Biochemist: The target is a TusA-related sulfurtransferase from Bacillota: MAKIDVRGMSCPQPILMTKNAIKSNPQSIEVLVDDNTAKNNVSRFLKNSGYQLTIEDMDEEYLIRAKK

The starting antibody Fv is: VH: EVQLVESGGGLVQPGGSLRLSCAASGFTISSSDMNWVRQAPGKGLEWVGEIESESGDSTTHYAESVKGRFTISRDDSKNSLYLQMNSLKTEDTAVYYCARIPWFPRRRASGDYNKDPWGQGTTVTVSS VL: DIVMTQTPLSLSVTPGQPASISCKSSQSLLNIISSRFLNWVLQKPGQSPQRLIYEVSKRDSGVPDRFSGSGSGTDFTLKISRVEAEDVGVYYCMQVGQLPTFGQGTKLEIK

In silico complex, binder last:
């Protein structure tokens, strides 16, 4: 399992960090983001990478849980 | 107030089974990832496993030392966490704690969500 | 698994003197340029464990400011500026960046 906190990062850092984290092909990853753009972009990337997602909305923060 | 209370510990023979319970109050147990941690007599803390919140599809994870023998479950109607322990070994002798162990603080949580409680523990003794 | 190594494993301190506990991880806990996945837990005699420090350096509610945490990457430190009698117990570092793992514990005693 991988855990990535990318709050406070601007594009494209959230996707780049997520891409690096999944190089080891983890069965699951959790990504913590703090804006809707990062949420949408990271979610799309993980979905296209074969993960099924759930997203917890925490009022201006989002936890993306991704599982294969 | 946020509380966790373990029960169900006792004496059991090697190869036996035991089910531990953890009753939660002051928060909805399905809204958090929940953990079991144990401490053998005179030893340090050892993480046993977790069950993810409902938003994590209640996925479970286990330490290698207990995989295949231990099962974590949750009963939302009783606001309770369980640890089913099968094929017990003498090295499973420990005090077992349930705990909320987040990897980041949750800022929207009402009340005492930044208070991440551990229960008082319940003792499991595995011996002949 | 990330192995957490604490030093010292036992510490005997005169009241009013400082104490320092080191924790080293087998893998970096770095998130970009800072680490956030390191907690400190205290178990007082006869009690269950309680979180003391989270996110490397943030004190939990009710924790006195004589406790401070620091570190990054693989090297982390808990400091007590002036040890008091109520500080006795076993201190554990714990990483939460993967499946949680604990250090071996550091037993703090008053001499």
């Amino acid at each position: 399992m991988a855990k990535i906190d990318v709050r406070g990062m601007s594009c494209p850092q959230p996707i780049l960090m997520t891409k690096n984290a999944i190089k080891s092909n983890p069965q699951s990853i959790e990504v913590l983001v703090d804006d809707n753009t990062a949420k949408n972009n990271v979610s799309r990337f993980l979905k296209n990478s074969g993960y099924q997602l759930t997203i917890e909305d925490m009022d201006e923060e989002y936890l993306i849980r991704a599982k294969k | 107030e946020v509380q966790l209370v373990e029960s169900g510990g006792g004496l059991v023979q090697p190869g036996g089974s035991l089910r531990l319970s953890c009753a939660a109050s002051g928060f909805t147990i399905s809204s958090s990832d929940m953990n079991w941690v144990r401490q053998a007599p005179g030893k340090g803390l050892e993480w046993v496993g977790e069950i993810e919140s409902e938003s994590g599809d209640s996925t479970t994870h286990y330490a290698e030392s207990v995989k295949g023998r231990f099962t974590i479950s949750r009963d939302d109607s009783k606001n309770s966490l369980y640890l089913q322990m099968n094929s017990l070994k003498t090295e499973d002798t420990a005090v077992y704690y349930c705990a909320r162990i987040p990897w980041f603080p949750r800022r929207r949580a009402s009340g005492d969500y930044n208070k991440d409680p551990w229960g008082q523990g319940t003792t499991v003794t595995v011996s002949s | 698994d990330i192995v957490m190594t604490q030093t010292p494993l036992s510490l005997s301190v005169t009241p009013g003197q400082p104490a320092s506990i080191s924790c080293k991880s087998s893998q970096s806990l770095l998130n970009i340029i800072s680490s956030r996945f390191l907690n400190w837990v205290l178990q007082k005699p006869g009690q269950s464990p309680q979180r003391l420090i989270y996110e490397v350096s943030k004190r939990d509610s009710g924790v006195p400011d004589r406790f401070s945490g620091s570190g990054s990457g693989t090297d982390f430190t808990l400091k007590i500026s002036r040890v008091e009698a109520e500080d006795v117990g076993v201190y554990y570092c714990m990483q939460v960046g993967q499946l949680p793992t604990f250090g071996q514990g550091t037993k703090l005693e008053i001499k």

Structural biologist: All structures and binding changes here are computed predictions, not measurements.

Biochemist: Numbering each chain sequentially, what happens with VH S55L and VL N31L/R36W?

Structural biologist: VH S55 makes a backbone hydrogen bond to target T54. VL N31 hydrogen-bonds to the backbone of target D5, and VL R36 forms a salt bridge with its side chain. Predicted binding is about unchanged, so the start remains the baseline. VH L55 adds packing against target E56, while both VL positions let go of D5. Gains and losses may cancel.

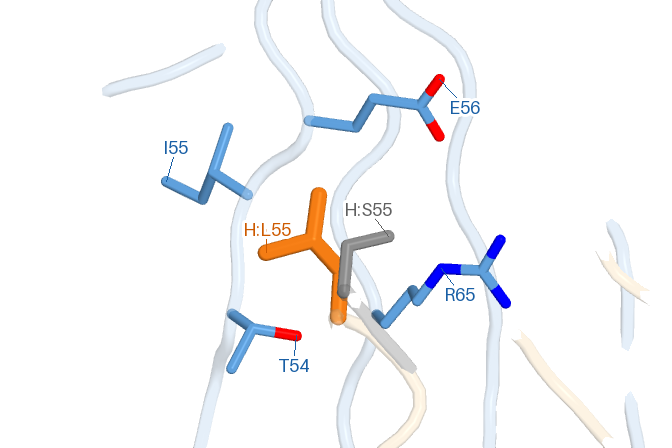
VH S55L is shown with the old side chain gray, the new one orange, and target T54, I55, E56 and R65 blue. In every panel, a dashed line is a polar contact in that particular model; the discussion ignores those that don't recur across predictions.

Biochemist: What about VH S53N, in CDR-H2?

Structural biologist: The serine hydrogen-bonds to target R65. The swap is predicted to improve binding, and this design becomes the baseline. Asparagine bonds to both target E56 and R65, probably because its longer side chain can donate a hydrogen bond to the acid while accepting one from the arginine.

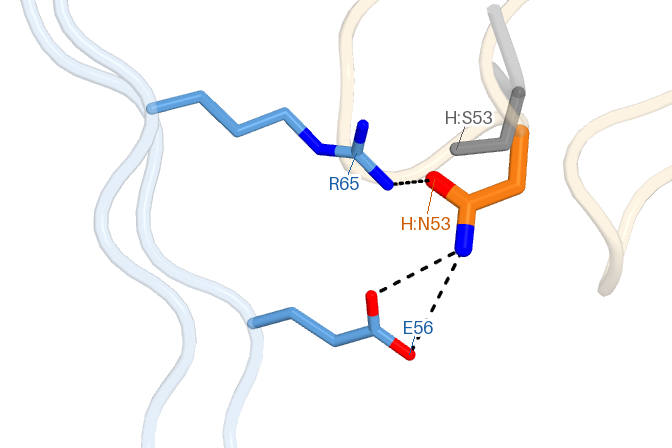
VH S53N is shown with target E56 and R65.

Biochemist: How does VH D57L with VL E55R fare?

Structural biologist: VH D57 only grazes target T54, as VL E55 does target R7. The pair is predicted to impair binding and is dropped. The leucine rests against T54, but the new arginine puts positive charge beside R7, and VL N31 loses target D5. Repulsion is plausible, though either swap could be responsible.

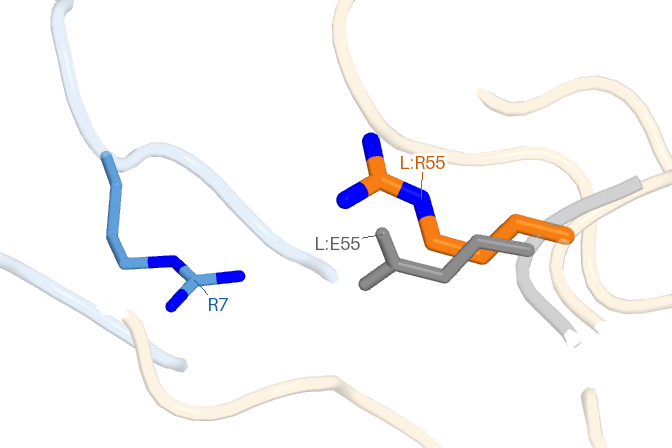
VL E55R is shown with target R7.

Biochemist: And VL G97Y, in CDR-L3?

Structural biologist: The glycine lightly brushes target A2 and K3. Tyrosine is predicted to impair binding, so the glycine stays. The ring hardly engages K3, and CDR-H2 loses some packing while other loops gain some. The added bulk may shift how the antibody sits.

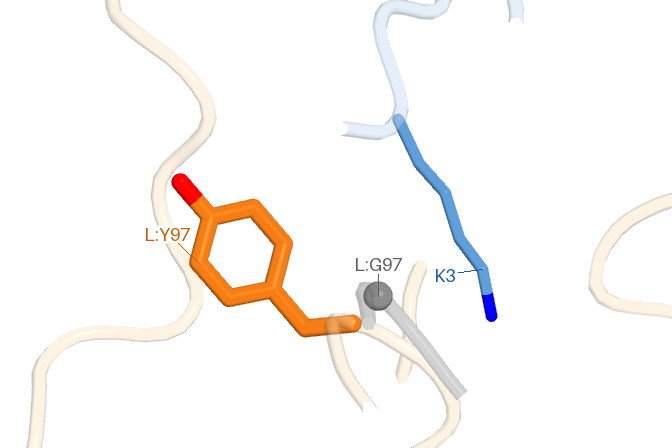
VL G97Y appears beside target K3.

Biochemist: What comes of VH W103R with VL N31Y?

Structural biologist: VH W103, in CDR-H3, lies against target K3 and L32 and hydrogen-bonds to E30, while VL N31 holds target D5. This design is predicted to impair binding severely and is set aside. No reliable arrangement of the complex emerges, so there are no new contacts to read. Losing the tryptophan's broad ring is a plausible cause, but that swap isn't isolated.

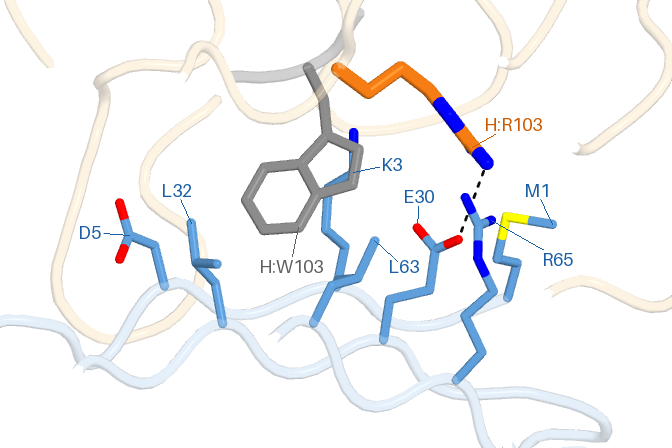
VH W103R is shown with target residues including K3, E30 and L32.

Biochemist: What do VH S55A and VL Q98S do together?

Structural biologist: VH S55 has its backbone bond to target T54 and leans on E56, and VL Q98 has a backbone bond to target K3. Together they are predicted to improve binding, and both enter the baseline. The alanine retains only the E56 packing. VL S98 keeps the K3 bond and adds one to the backbone of target M1. A small polar group may suit the target's N-terminus, though either swap could supply the gain.

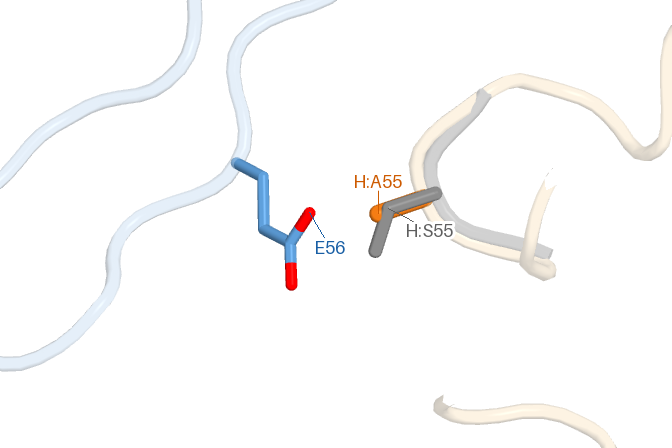
VH S55A appears beside target E56.

Biochemist: How about VH D33Y/W103M?

Structural biologist: VH D33, in CDR-H1, forms a salt bridge with target R65. VH W103 covers target K3, I4 and L32 and bonds to E30. Replacing both is predicted to impair binding greatly, so the baseline stands. The antibody cannot be placed with confidence. Tyrosine lacks the charge and methionine lacks the ring and its hydrogen-bond donor, so either loss might matter.

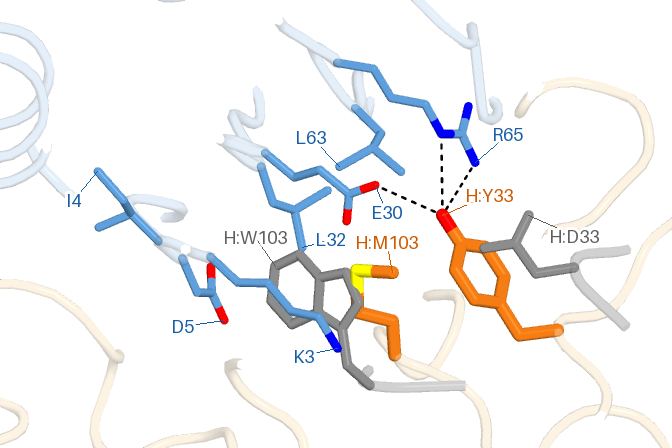
VH D33Y/W103M is shown with target residues including K3, E30, L32 and R65.

Biochemist: What follows from VH E52V/T59W with VL V56T?

Structural biologist: VH E52 forms salt bridges with target R65 and K67 but sits near the acidic E30. VH T59 touches and hydrogen-bonds to K67, and VL V56 has no consistent contact. The combination is predicted to improve binding and is carried forward whole. VH V52 still rests on R65, while VH W59 spreads across target Q52, L53, T54, R65, A66 and K67. Covering these strands and easing repulsion may outweigh the lost salt bridges, although the swaps' contributions can't be separated.

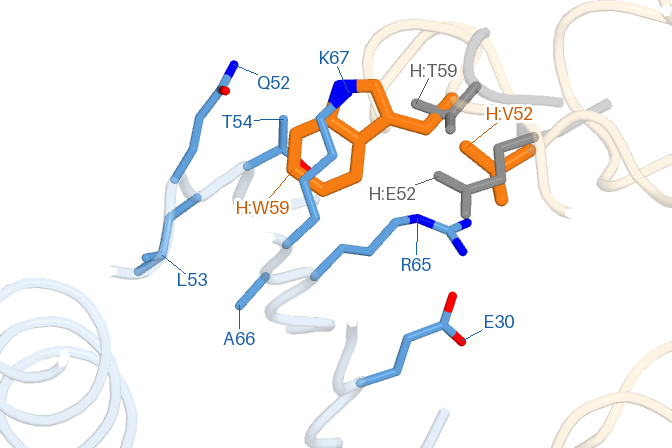
VH E52V/T59W is shown with target E30, Q52 to T54, and R65 to K67.

Biochemist: What does VH D57Q do?

Structural biologist: The aspartate just skims target T54. Glutamine is predicted to impair binding sharply and isn't kept. It finds no stable partner, and VH N53 loses its bonds to target E56 and R65. The aspartate's own contact doesn't explain so large an effect, but it may help shape CDR-H2.

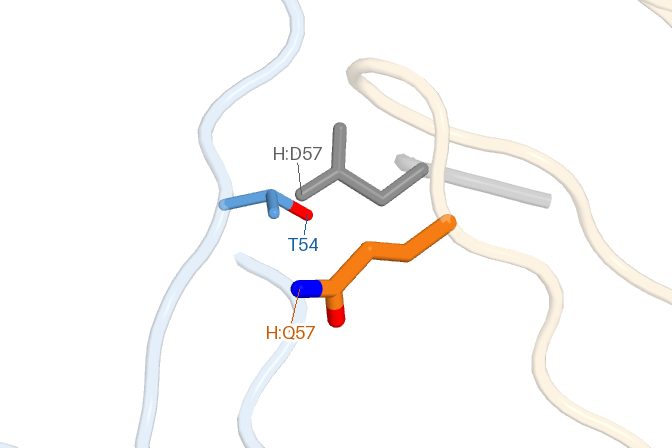
VH D57Q is shown with target T54.

Biochemist: And VH G56S with VL S98E?

Structural biologist: VH G56 scarcely meets target T54 and R65, while VL S98 bonds to target M1 and K3. These swaps are predicted to impair binding, and neither is retained. The new serine bonds to R65, but VH N53 stops doing so. The glutamate loses the M1 bond, and the salt bridge from VH R107 to target D59 also goes. The new contact seems not to repay those losses.

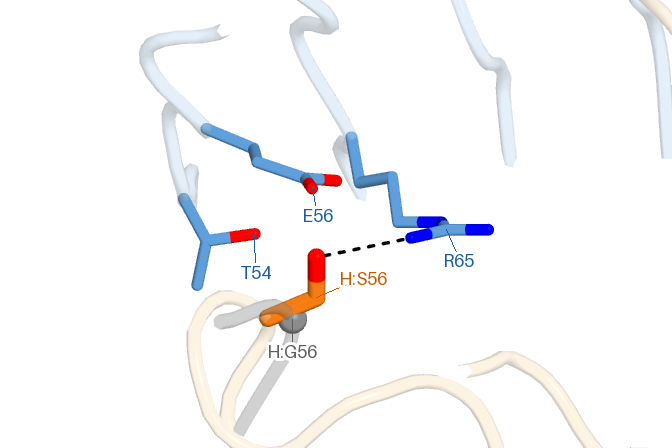
VH G56S appears with target T54, E56 and R65.

Biochemist: What happens with VL R36Q alone?

Structural biologist: This CDR-L1 arginine pairs with target D5 but also lies near the positive R7. Predicted binding holds about level, and the baseline stays. Glutamine makes no lasting contact, so perhaps the attraction and repulsion it removes are roughly balanced.

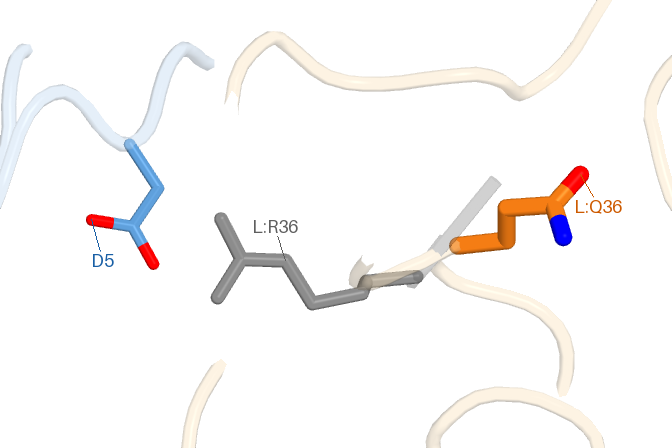
VL R36Q is shown with target D5.

Biochemist: And VL I33T/R36N?

Structural biologist: VL I33 is in marginal contact with target M9, and VL R36 has that salt bridge to D5. The design is predicted to leave binding much the same and isn't adopted. Threonine only grazes target D5, R7 and M9, and asparagine has no regular partner, again suggesting that the salt bridge is dispensable.

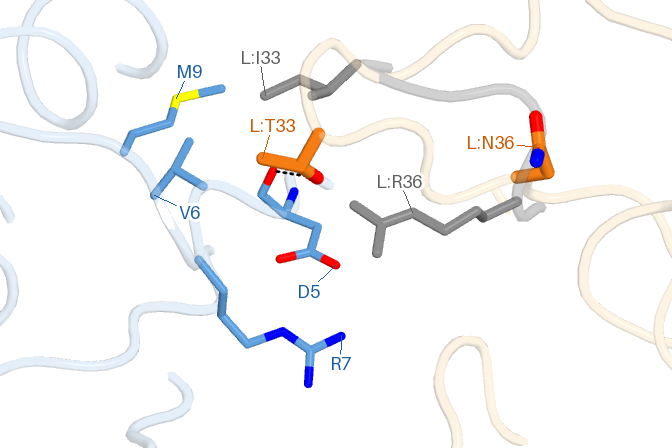
VL I33T/R36N is shown with target D5, V6, R7 and M9, with the old binder laid onto the new pose.

Biochemist: How does VH F104L, in CDR-H3, turn out?

Structural biologist: The phenylalanine sits on a hydrophobic patch of target L32, M58 and L63. Leucine is predicted to impair binding heavily, so the ring stays. The leucine contacts target D5 instead of the patch, and VH R107 loses its salt bridge. Being hydrophobic is apparently not enough here, and the ring's reach and flat shape probably count.

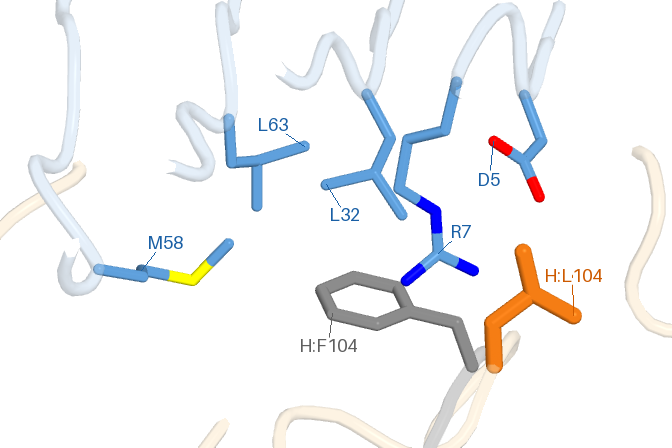
VH F104L appears with target D5, R7, L32, M58 and L63.

Biochemist: What about VH D57S?

Structural biologist: The aspartate has only its glancing contact with target T54. Serine is predicted to impair binding by a wide margin and is discarded. It has no steady hold on the target, VH N53 trades its bond to target R65 for a backbone one, and VH A55 leaves target E56. With both a smaller and a longer neutral residue faring badly, the loop may depend on aspartate's charge or geometry.

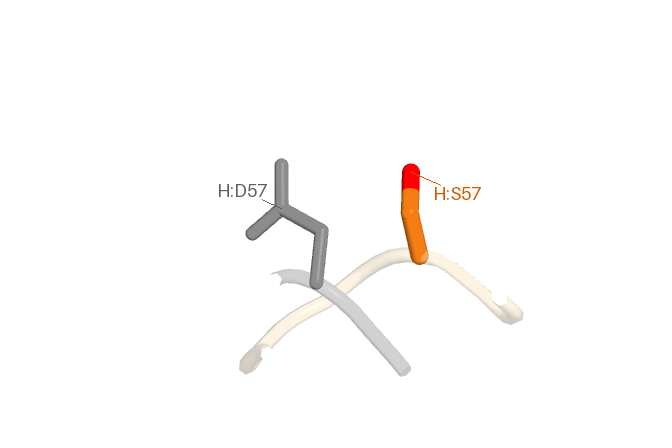
VH D57S is shown with the old binder laid onto the new pose and no target residue close enough to draw.

Biochemist: What is the effect of VH W59E with VL I32Y?

Structural biologist: VH W59 spans target Q52 to T54 and R65 to K67, whereas VL I32 has no stable contact in this baseline. The pair is predicted to impair binding and is left out. Glutamate keeps only K67, making a salt bridge, and tyrosine reaches target M9, Q13 and M17. These additions likely fail to replace the tryptophan's broad coverage.

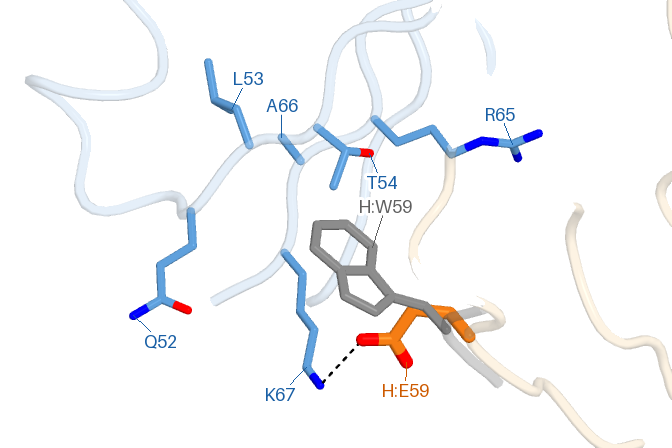
VH W59E is shown with target Q52 to T54 and R65 to K67.

Biochemist: And VH G56Y?

Structural biologist: The glycine is only just in touch with target T54 and R65. Tyrosine is predicted to impair binding strongly, so the baseline is unchanged. It lies against target T54, E56, L63 and R65 and bonds to the backbones of E56 and L63. However, VH N53 loses its bond to R65, VH A55 its packing on E56, and VH W59 its packing on target Q52. The ring probably wins its contacts by displacing its neighbours.

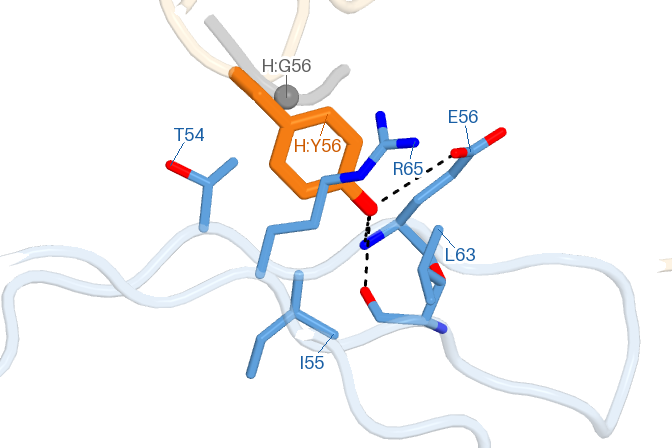
VH G56Y appears with target T54, I55, E56, L63 and R65.

Biochemist: Which design is best overall?

Structural biologist: The one carrying VH E52V/S53N/S55A/T59W and VL V56T/Q98S. This set is predicted to improve binding greatly over the start, with a confidently modelled interface. Its sequence is: VH: EVQLVESGGGLVQPGGSLRLSCAASGFTISSSDMNWVRQAPGKGLEWVGEIVNEAGDSWTHYAESVKGRFTISRDDSKNSLYLQMNSLKTEDTAVYYCARIPWFPRRRASGDYNKDPWGQGTTVTVSS VL: DIVMTQTPLSLSVTPGQPASISCKSSQSLLNIISSRFLNWVLQKPGQSPQRLIYETSKRDSGVPDRFSGSGSGTDFTLKISRVEAEDVGVYYCMQVGSLPTFGQGTKLEIK

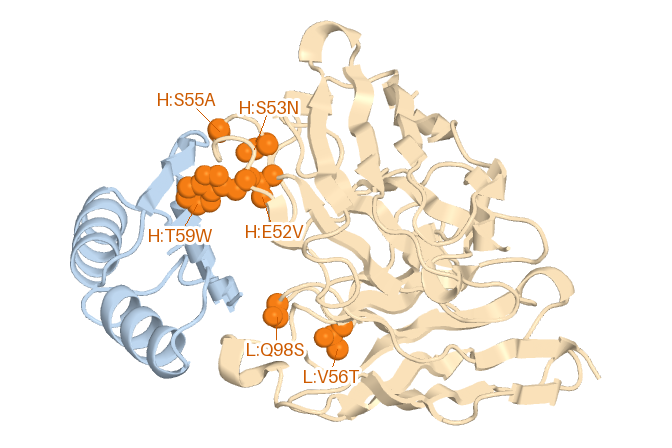
The whole final complex is shown with the target pale blue, the binder pale orange, and side chains that differ from the start as orange spheres.

Biochemist: So what does this target want from a binder?

Structural biologist: The predictions favor aromatic rings laid across its strands. The clearest case is VH F104 on target L32, M58 and L63, where even leucine falls far short. They also favor tryptophan at VH 103, over target K3 and L32, and at VH 59, over T54 and K67, although that evidence comes from combined swaps.

Around target E56 and R65, the preferred design has an amide at VH 53 that bonds to both, an acid at VH 33 paired with R65, and compact side chains at VH 52 and 55. It keeps VH G56 and D57, which seem to support the loop despite hardly meeting the target. At the target's N-terminus, it uses the small VL G97 and S98 and hydrogen bonds involving the backbone. VL 36 is more forgiving and doesn't appear to need its charge.

The predictions argue against bulk at VH 56 or VL 97, against replacing VH D57 or the CDR-H3 aromatics, and more tentatively against added positive charge near target R7. They favor new contacts that leave the neighbouring CDR-H2 interactions intact.